# A minibinder against bacterial anthranilate synthase component 1

Target sequence: MTVHDRWVTTHPIAGTRWRGHTDEEDILLEKELLEDDKERAEHLMLVDLGRNDLGRVCVPGTVRVEDYSHIERYSHVMHLVSTVTGMLAEGRTALDAVTACFPAGTLSGARRCGRWS

Starting binder: MSAAERARLRRELIELADREGYRPFLNIEPHVVEAKFVPRSLPPGSPEGIRRMIRVTIPIVNR

Structure prediction before any mutation:
Amino acid sequence: MTVHDRWVTTHPIAGTRWRGHTDEEDILLEKELLEDDKERAEHLMLVDLGRNDLGRVCVPGTVRVEDYSHIERYSHVMHLVSTVTGMLAEGRTALDAVTACFPAGTLSGARRCGRWS
Amino acid sequence: MSAAERARLRRELIELADREGYRPFLNIEPHVVEAKFVPRSLPPGSPEGIRRMIRVTIPIVNR
């Protein structure tokens, strides 16, 4: 195994509903979230940003989207989540990969491309 | 990753989080780095905190 085989994964999260008080309500809220055009559009934008973030540190052509727009449940909320993965380029470190996932220029301004604007 | 490398990475990620204004939640094992970052202005378990969380996983496939 070589450094070229290190994979990086990020998990864009957008789109939110509260959890239901009953199983039936929870399922209805999930369906509403999955069909919410605004939340879906925001999620797609964040997925594209995540692809671009990884593209800066990964081998060209290795960035892929997996499990696009699936539901993850937490204690009080549920979210739309996707998995974006890529193969870390030679000479890049884990720190480089994590740094690339932060909004560019956070201290100089989270601008039009802010991750969670 | 060796123990020394993991300790160095943990320190570097904490410093990055501090510079960016995030609270780090780190699990750094020999085979994987899992890092979550929540803006310090948001409660980690809140809807907004989870929505704005940066979540990165780096499996280390070589030894």

All structures and changes in binding described here are computed, and none has been checked by experiment.

## The binder's helices and the surface around target Val98

The first variant is Leu9Phe/Val56Ala. Leu9, in the binder's first helix, rests on target Ala94 and Leu95, and Val56, in its third strand, on target Val98 and Cys101. The pair is predicted to be affinity-neutral, so the starting design stays. Phe9 keeps the same partners, Ala56 only grazes the target, and binder Thr57 gains a hydrogen bond to target His11, which may offset the lost packing.

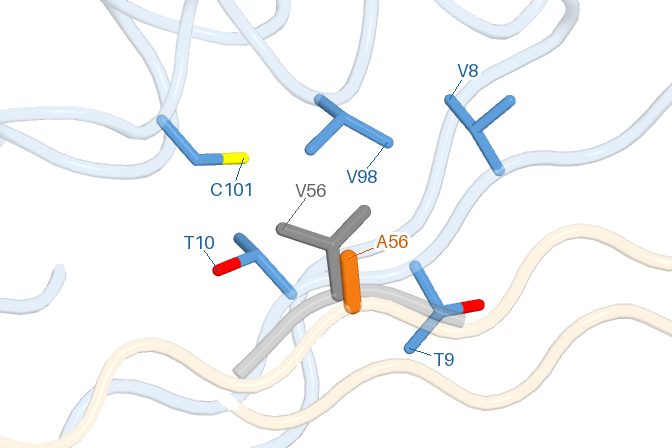
Val56Ala near target Val98 and Cys101, with the old side chain gray, the new one orange and target residues blue. Only one of the repeated predictions is pictured each time, with dashes for its possible hydrogen bonds; a bond that most other predictions lack is treated as absent in the text.

Leu9Val/Arg51Leu shortens the same leucine and replaces a second-helix arginine that forms a salt bridge with target Glu42. The binder is expected to bind about as before, and neither substitution is kept. Val9 loses steady contact and Leu51 makes very little, but binder Leu13 and Val33 reach target Leu95 and Ala94, perhaps compensating.

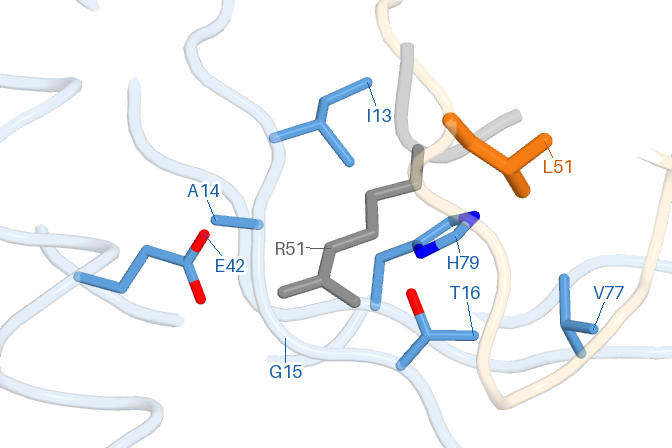
Arg51Leu beside target Ile13, Glu42, Val77 and His79.

Leu16Phe/Phe37Thr changes two residues lying against target Phe102: first-helix Leu16, which also meets target Thr99, and second-strand Phe37, which also meets target Val98. This variant is predicted to bind less avidly than the starting design. It cannot be placed reliably on the target, so contacts offer no explanation.

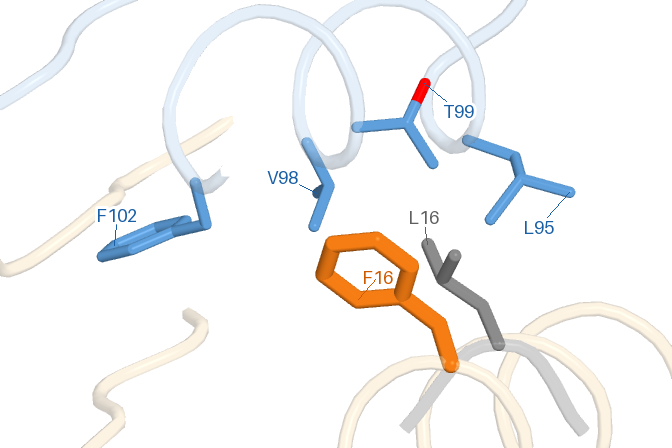
Leu16Phe near target Val98, Thr99 and Phe102.

Leu16Ser/Val56Ser puts serines where the binder covers target Thr99 and Phe102 from the helix, and Val98 and Cys101 from the strand. It is predicted to reduce affinity sharply. Again no trustworthy complex emerges, though small polar side chains would plausibly cover this greasy surface poorly.

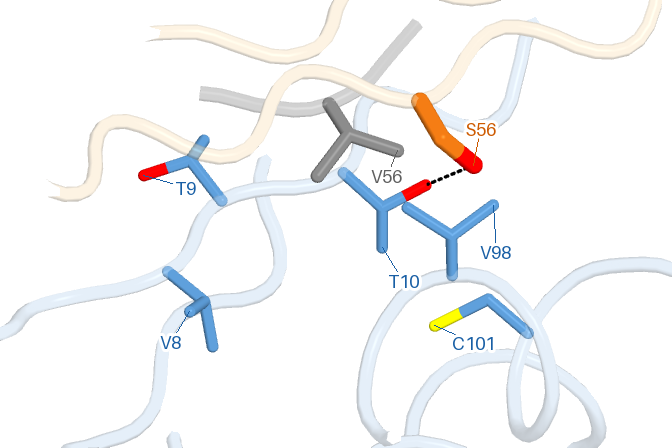
Val56Ser near target Val8, Val98 and Cys101.

His31Asn/Arg52Asn alters a loop residue and a second-helix residue, neither in steady contact with the target. In the prediction it binds more tightly than the starting design, and it becomes the best design so far. Asn31 still makes no lasting contact, while Asn52 hydrogen-bonds to target Ser117. That bond may help, but the effects of the two substitutions are not separated here.

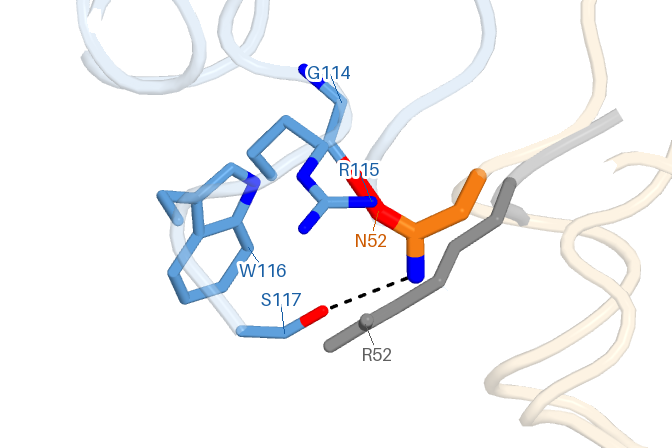
Arg52Asn beside target Arg115, Trp116 and Ser117.

## Around target Phe102 and Val8

With both asparagines carried forward, Phe37Leu/Ile58Phe removes the ring lying on target Val98 and Phe102 and enlarges third-strand Ile58, which touches target Val8 and Ala94. The computed effect is a loss of affinity. Phe58 additionally reaches target Leu88, Ala97 and Val98, while Leu37 lets go of Val98. The wider reach may come with crowding, or fail to make up for the missing ring.

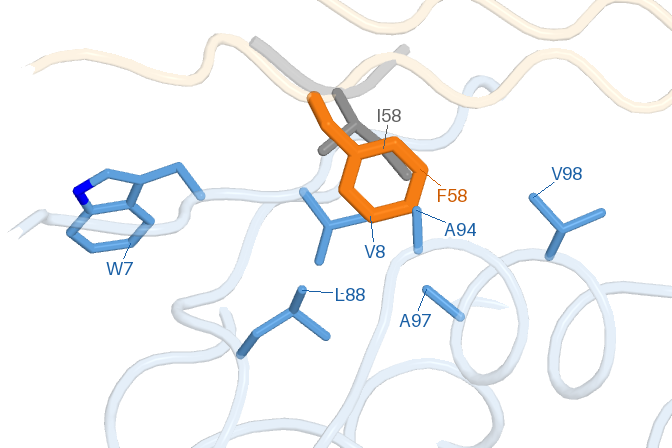
Ile58Phe among target Val8, Leu88, Ala94, Ala97 and Val98.

Tyr22Trp/Phe37Gln replaces first-strand Tyr22 along with Phe37, both aromatic neighbors of target Phe102. The binder is now expected to bind less readily. Both new residues touch target Phe102 and Pro103, and Gln37 hydrogen-bonds to the backbone of target Ala104. However, the binder shifts, pulling its Leu16 and Glu20 off Phe102 and breaking its Arg55 bond to target Thr10, which probably outweighs the gains.

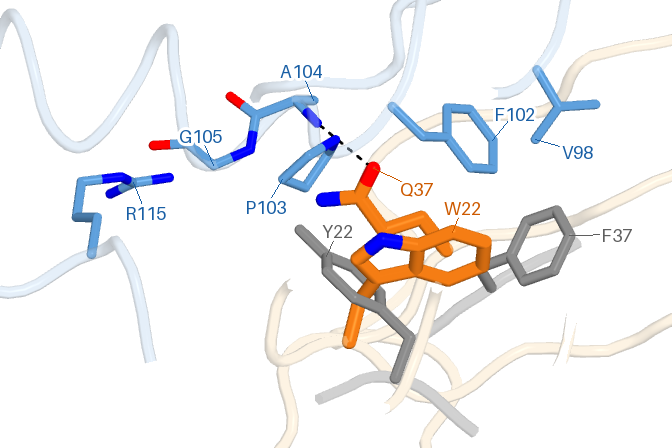
Tyr22Trp/Phe37Gln around target Phe102, Pro103 and Ala104.

Leu16Gln/Ile58Phe puts an amide in place of the leucine on target Thr99 and Phe102, and again enlarges the isoleucine on target Val8 and Ala94. As modelled, it should bind less avidly than the best design so far. Gln16 keeps only Phe102, and Phe58 adds target Ala97 and Val98. Either substitution could be responsible, but extra contacts at position 58 again bring no net benefit.

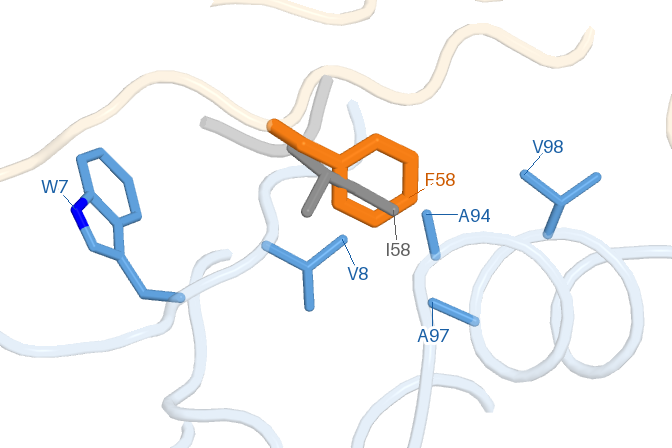
Ile58Phe near target Val8, Ala94, Ala97 and Val98.

## Binder Arg55 and the hydrophobic contacts

Asn52Arg/Arg55Tyr replaces the asparagine bonded to target Ser117 and a third-strand arginine that lies on target His11, forms a salt bridge with Glu72 and hydrogen-bonds to Tyr74. It is predicted to reduce affinity. Tyr55 keeps the His11 packing and the backbone bonds to target Thr10 and His11, but the links to Glu72, Tyr74 and Ser117 disappear. Losing these polar contacts is the likely cost, since tyrosine offers glutamate no positive charge.

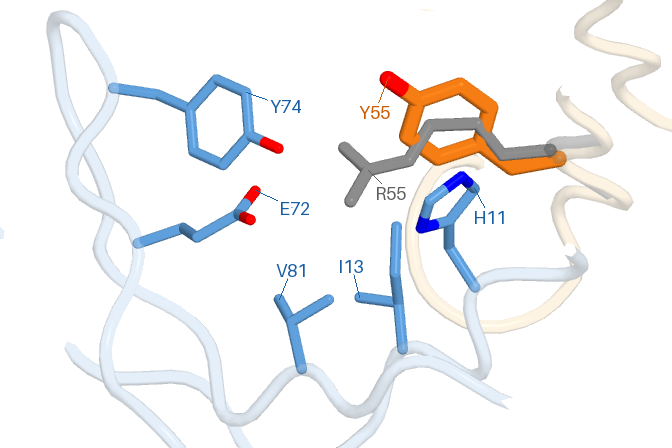
Arg55Tyr beside target His11, Glu72 and Tyr74.

Glu12Leu/Tyr22Ile changes a first-helix glutamate that leans on target Leu95 and the tyrosine against target Phe102. Predicted binding is far weaker than for the best design so far. With no dependable placement of the binder, the cause remains open.

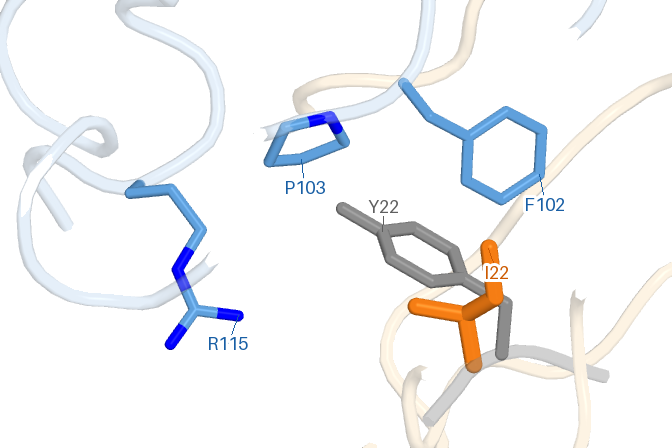
Tyr22Ile near target Phe102 and Pro103, with the variant laid onto the earlier design's pose.

Leu16Ile/Arg55Lys moves the branch point of the residue on target Thr99 and Phe102, and shortens the positive partner of target Glu72. The calculation classes it as strongly affinity-reducing. The bound arrangement is too uncertain to interpret, but the result suggests that at one or both positions shape matters beyond hydrophobicity or charge.

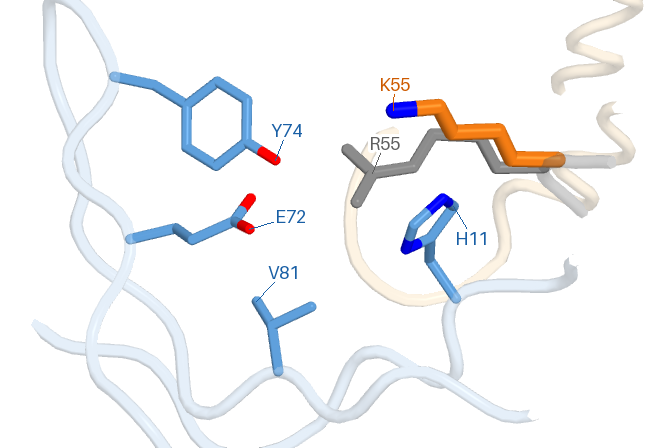
Arg55Lys near target His11, Glu72 and Tyr74.

Phe37Tyr/Arg55Phe adds a hydroxyl to the ring on target Val98 and Phe102, and replaces the arginine bridging target Glu72 and Tyr74. The binder is expected to engage the target less readily. Tyr37 keeps its partners, whereas Phe55 retains only the backbone bonds and the packing on target His11. As with Tyr55, the missing polar contacts are a likely explanation.

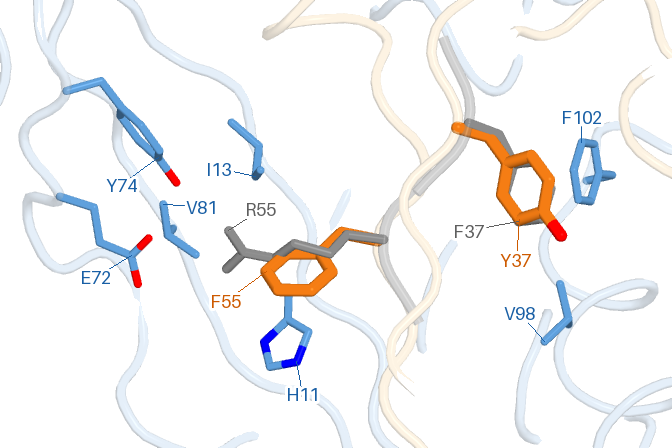
Phe37Tyr/Arg55Phe with target His11, Glu72, Tyr74, Val98 and Phe102.

Ala17Ile/Pro47Ile enlarges a first-helix alanine with no steady target contact and replaces a second-helix proline resting on target Trp18 and Val77. It is predicted to bind far less avidly. Ile17 reaches target Val98 and Phe102, and Ile47 adds target Thr16, while binder Ile54 loses Phe102. The contacts are mostly gains and do not explain so large a drop; strain within the binder is one possibility.

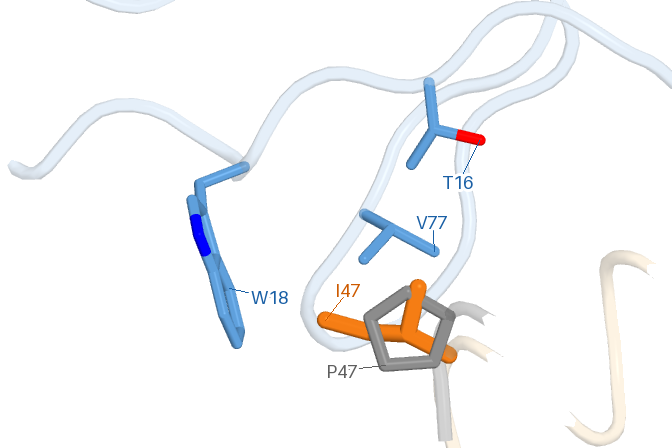
Pro47Ile against target Thr16, Trp18 and Val77.

## The third strand and the first helix

Glu20Met/Pro59Arg changes a first-helix glutamate against target Phe102 and a third-strand proline on target Trp7. It is predicted to enhance affinity greatly, and becomes the best design so far. Met20 touches target Phe102 and Thr106. Binder Arg59, Val61 and Arg63 now pair backbone to backbone with target Trp7, Asp5 and Val3, and binder Asn62 hydrogen-bonds to target His4.

Proline lacks a backbone NH, so removing it plausibly lets the strands zip further together, while methionine should suit an aromatic neighbor better than a carboxylate does. Neither substitution is tested alone, and both are carried forward.

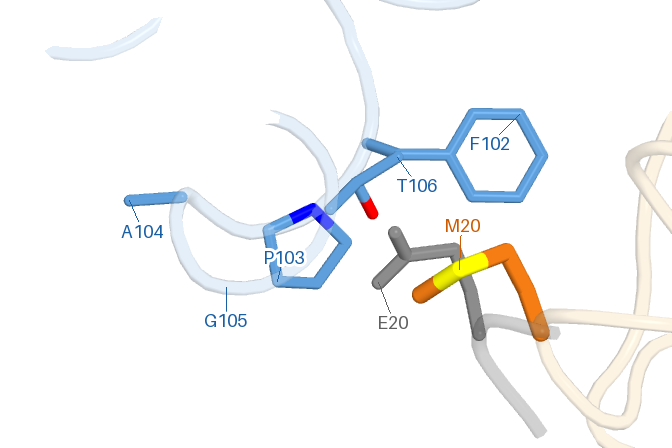
Glu20Met beside target Phe102 and Thr106.

Val56Thr/Ile58Ala introduces a hydroxyl against target Val98 and Cys101 and trims the side chain on target Val8 and Ala94. Modelled binding is far weaker than for the best design so far. Thr56 loses Cys101, Ala58 only brushes the target, and binder Asn62 and Arg63 lose their hydrogen bonds. Since Ala56 was tolerated earlier, a cavity at 58 or buried polarity at 56 seems likelier than a strict need for valine.

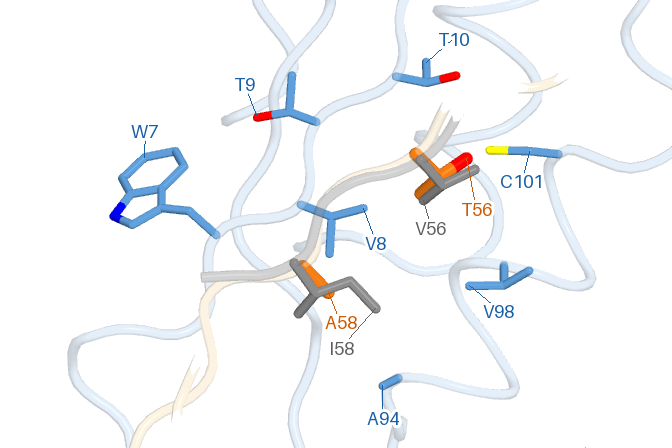
Val56Thr/Ile58Ala facing target Val8, Ala94, Val98 and Cys101.

Leu13Gln/Val61Gln replaces the first-helix leucine on target Val98 and the valine whose backbone pairs with target Asp5. The predicted effect is a large loss of affinity. Both contacts persist and Gln61 adds target Trp7, so lost contacts are not the explanation. Burying an amide against Val98, or giving up valine's preference for strands, may be costly.

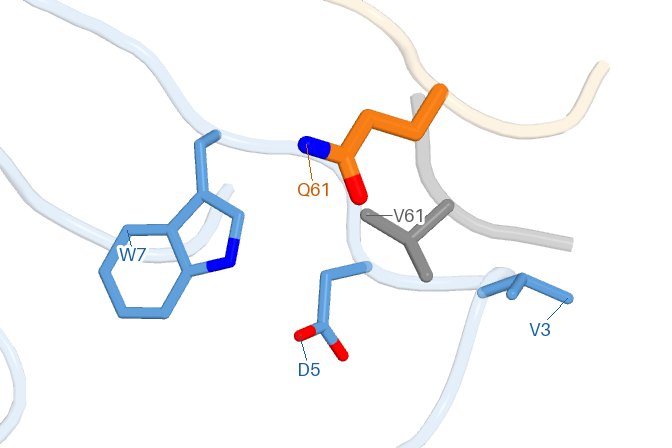
Val61Gln near target Val3, Asp5 and Trp7.

Arg8Glu/Asn62His reverses a first-helix charge that has no steady target partner and replaces the asparagine bonded to target His4. The binder is expected to bind much as before, and the pair is not kept. Glu8 stays out of the interface, and His62 rests against His4, perhaps trading the hydrogen bond for comparable packing.

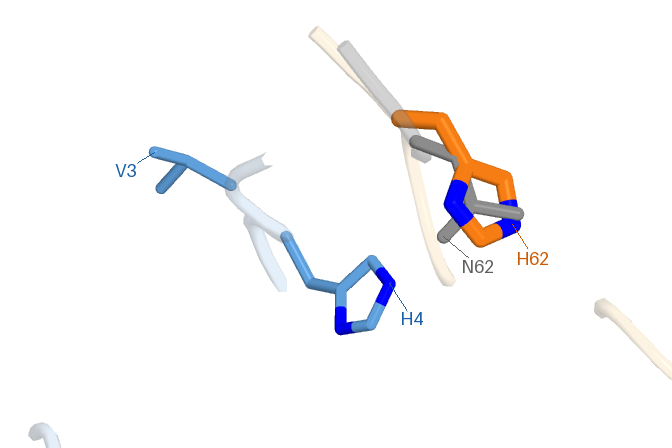
Asn62His beside target Val3 and His4.

Asn52Arg/Asn62His repeats that change beside target His4 and restores arginine at position 52, where the asparagine no longer holds a steady contact. It is predicted to bind about as avidly as the best design so far, which stays. His62 again lies on His4 and Arg52 finds no lasting partner, suggesting that Asn52 matters little in this background.

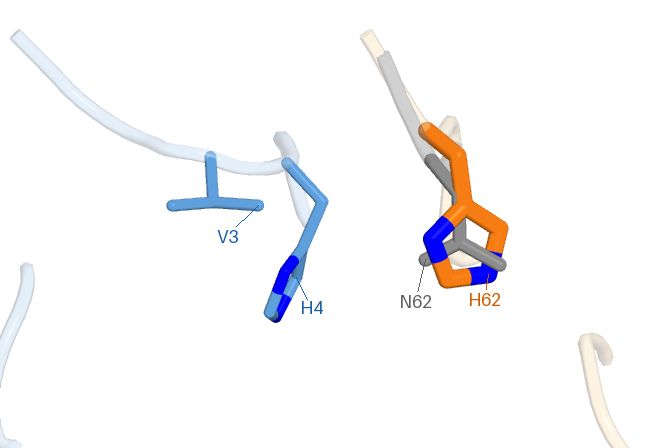
Asn62His with target His4 and neighboring Val3.

## The whole interface

The best design overall is Glu20Met/His31Asn/Arg52Asn/Pro59Arg, with a confidently modelled interface and far stronger predicted binding than the start.

Final sequence: MSAAERARLRRELIELADRMGYRPFLNIEPNVVEAKFVPRSLPPGSPEGIRNMIRVTIRIVNR

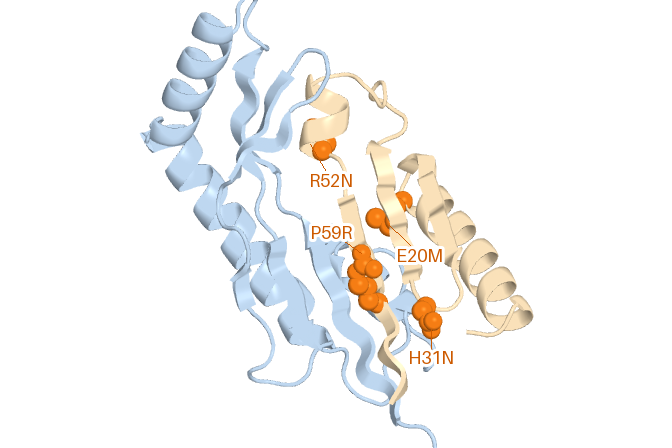
The final complex, with the target pale blue, the binder pale orange and side chains that differ from the start as orange spheres.

The predictions favor a binder strand that pairs with the target from Val3 to His11, uninterrupted by proline at binder position 59. Along it they favor arginine at 55, facing target Glu72, and a medium-sized hydrophobic residue such as isoleucine at 58. Over target Val98 and Phe102, they favor a nonpolar cover of binder Leu13, Leu16, Met20, Tyr22 and Phe37.

Binder positions 8, 9, 51 and 62 appear more forgiving, as does 52 once the strand pairing is extended. Because every variant changes two residues, these assignments remain inferences. The predictions argue against polar residues at 13, 16, 37 or 56, against replacing Arg55 or greatly resizing Ile58, and against adding bulk merely to touch more of the target.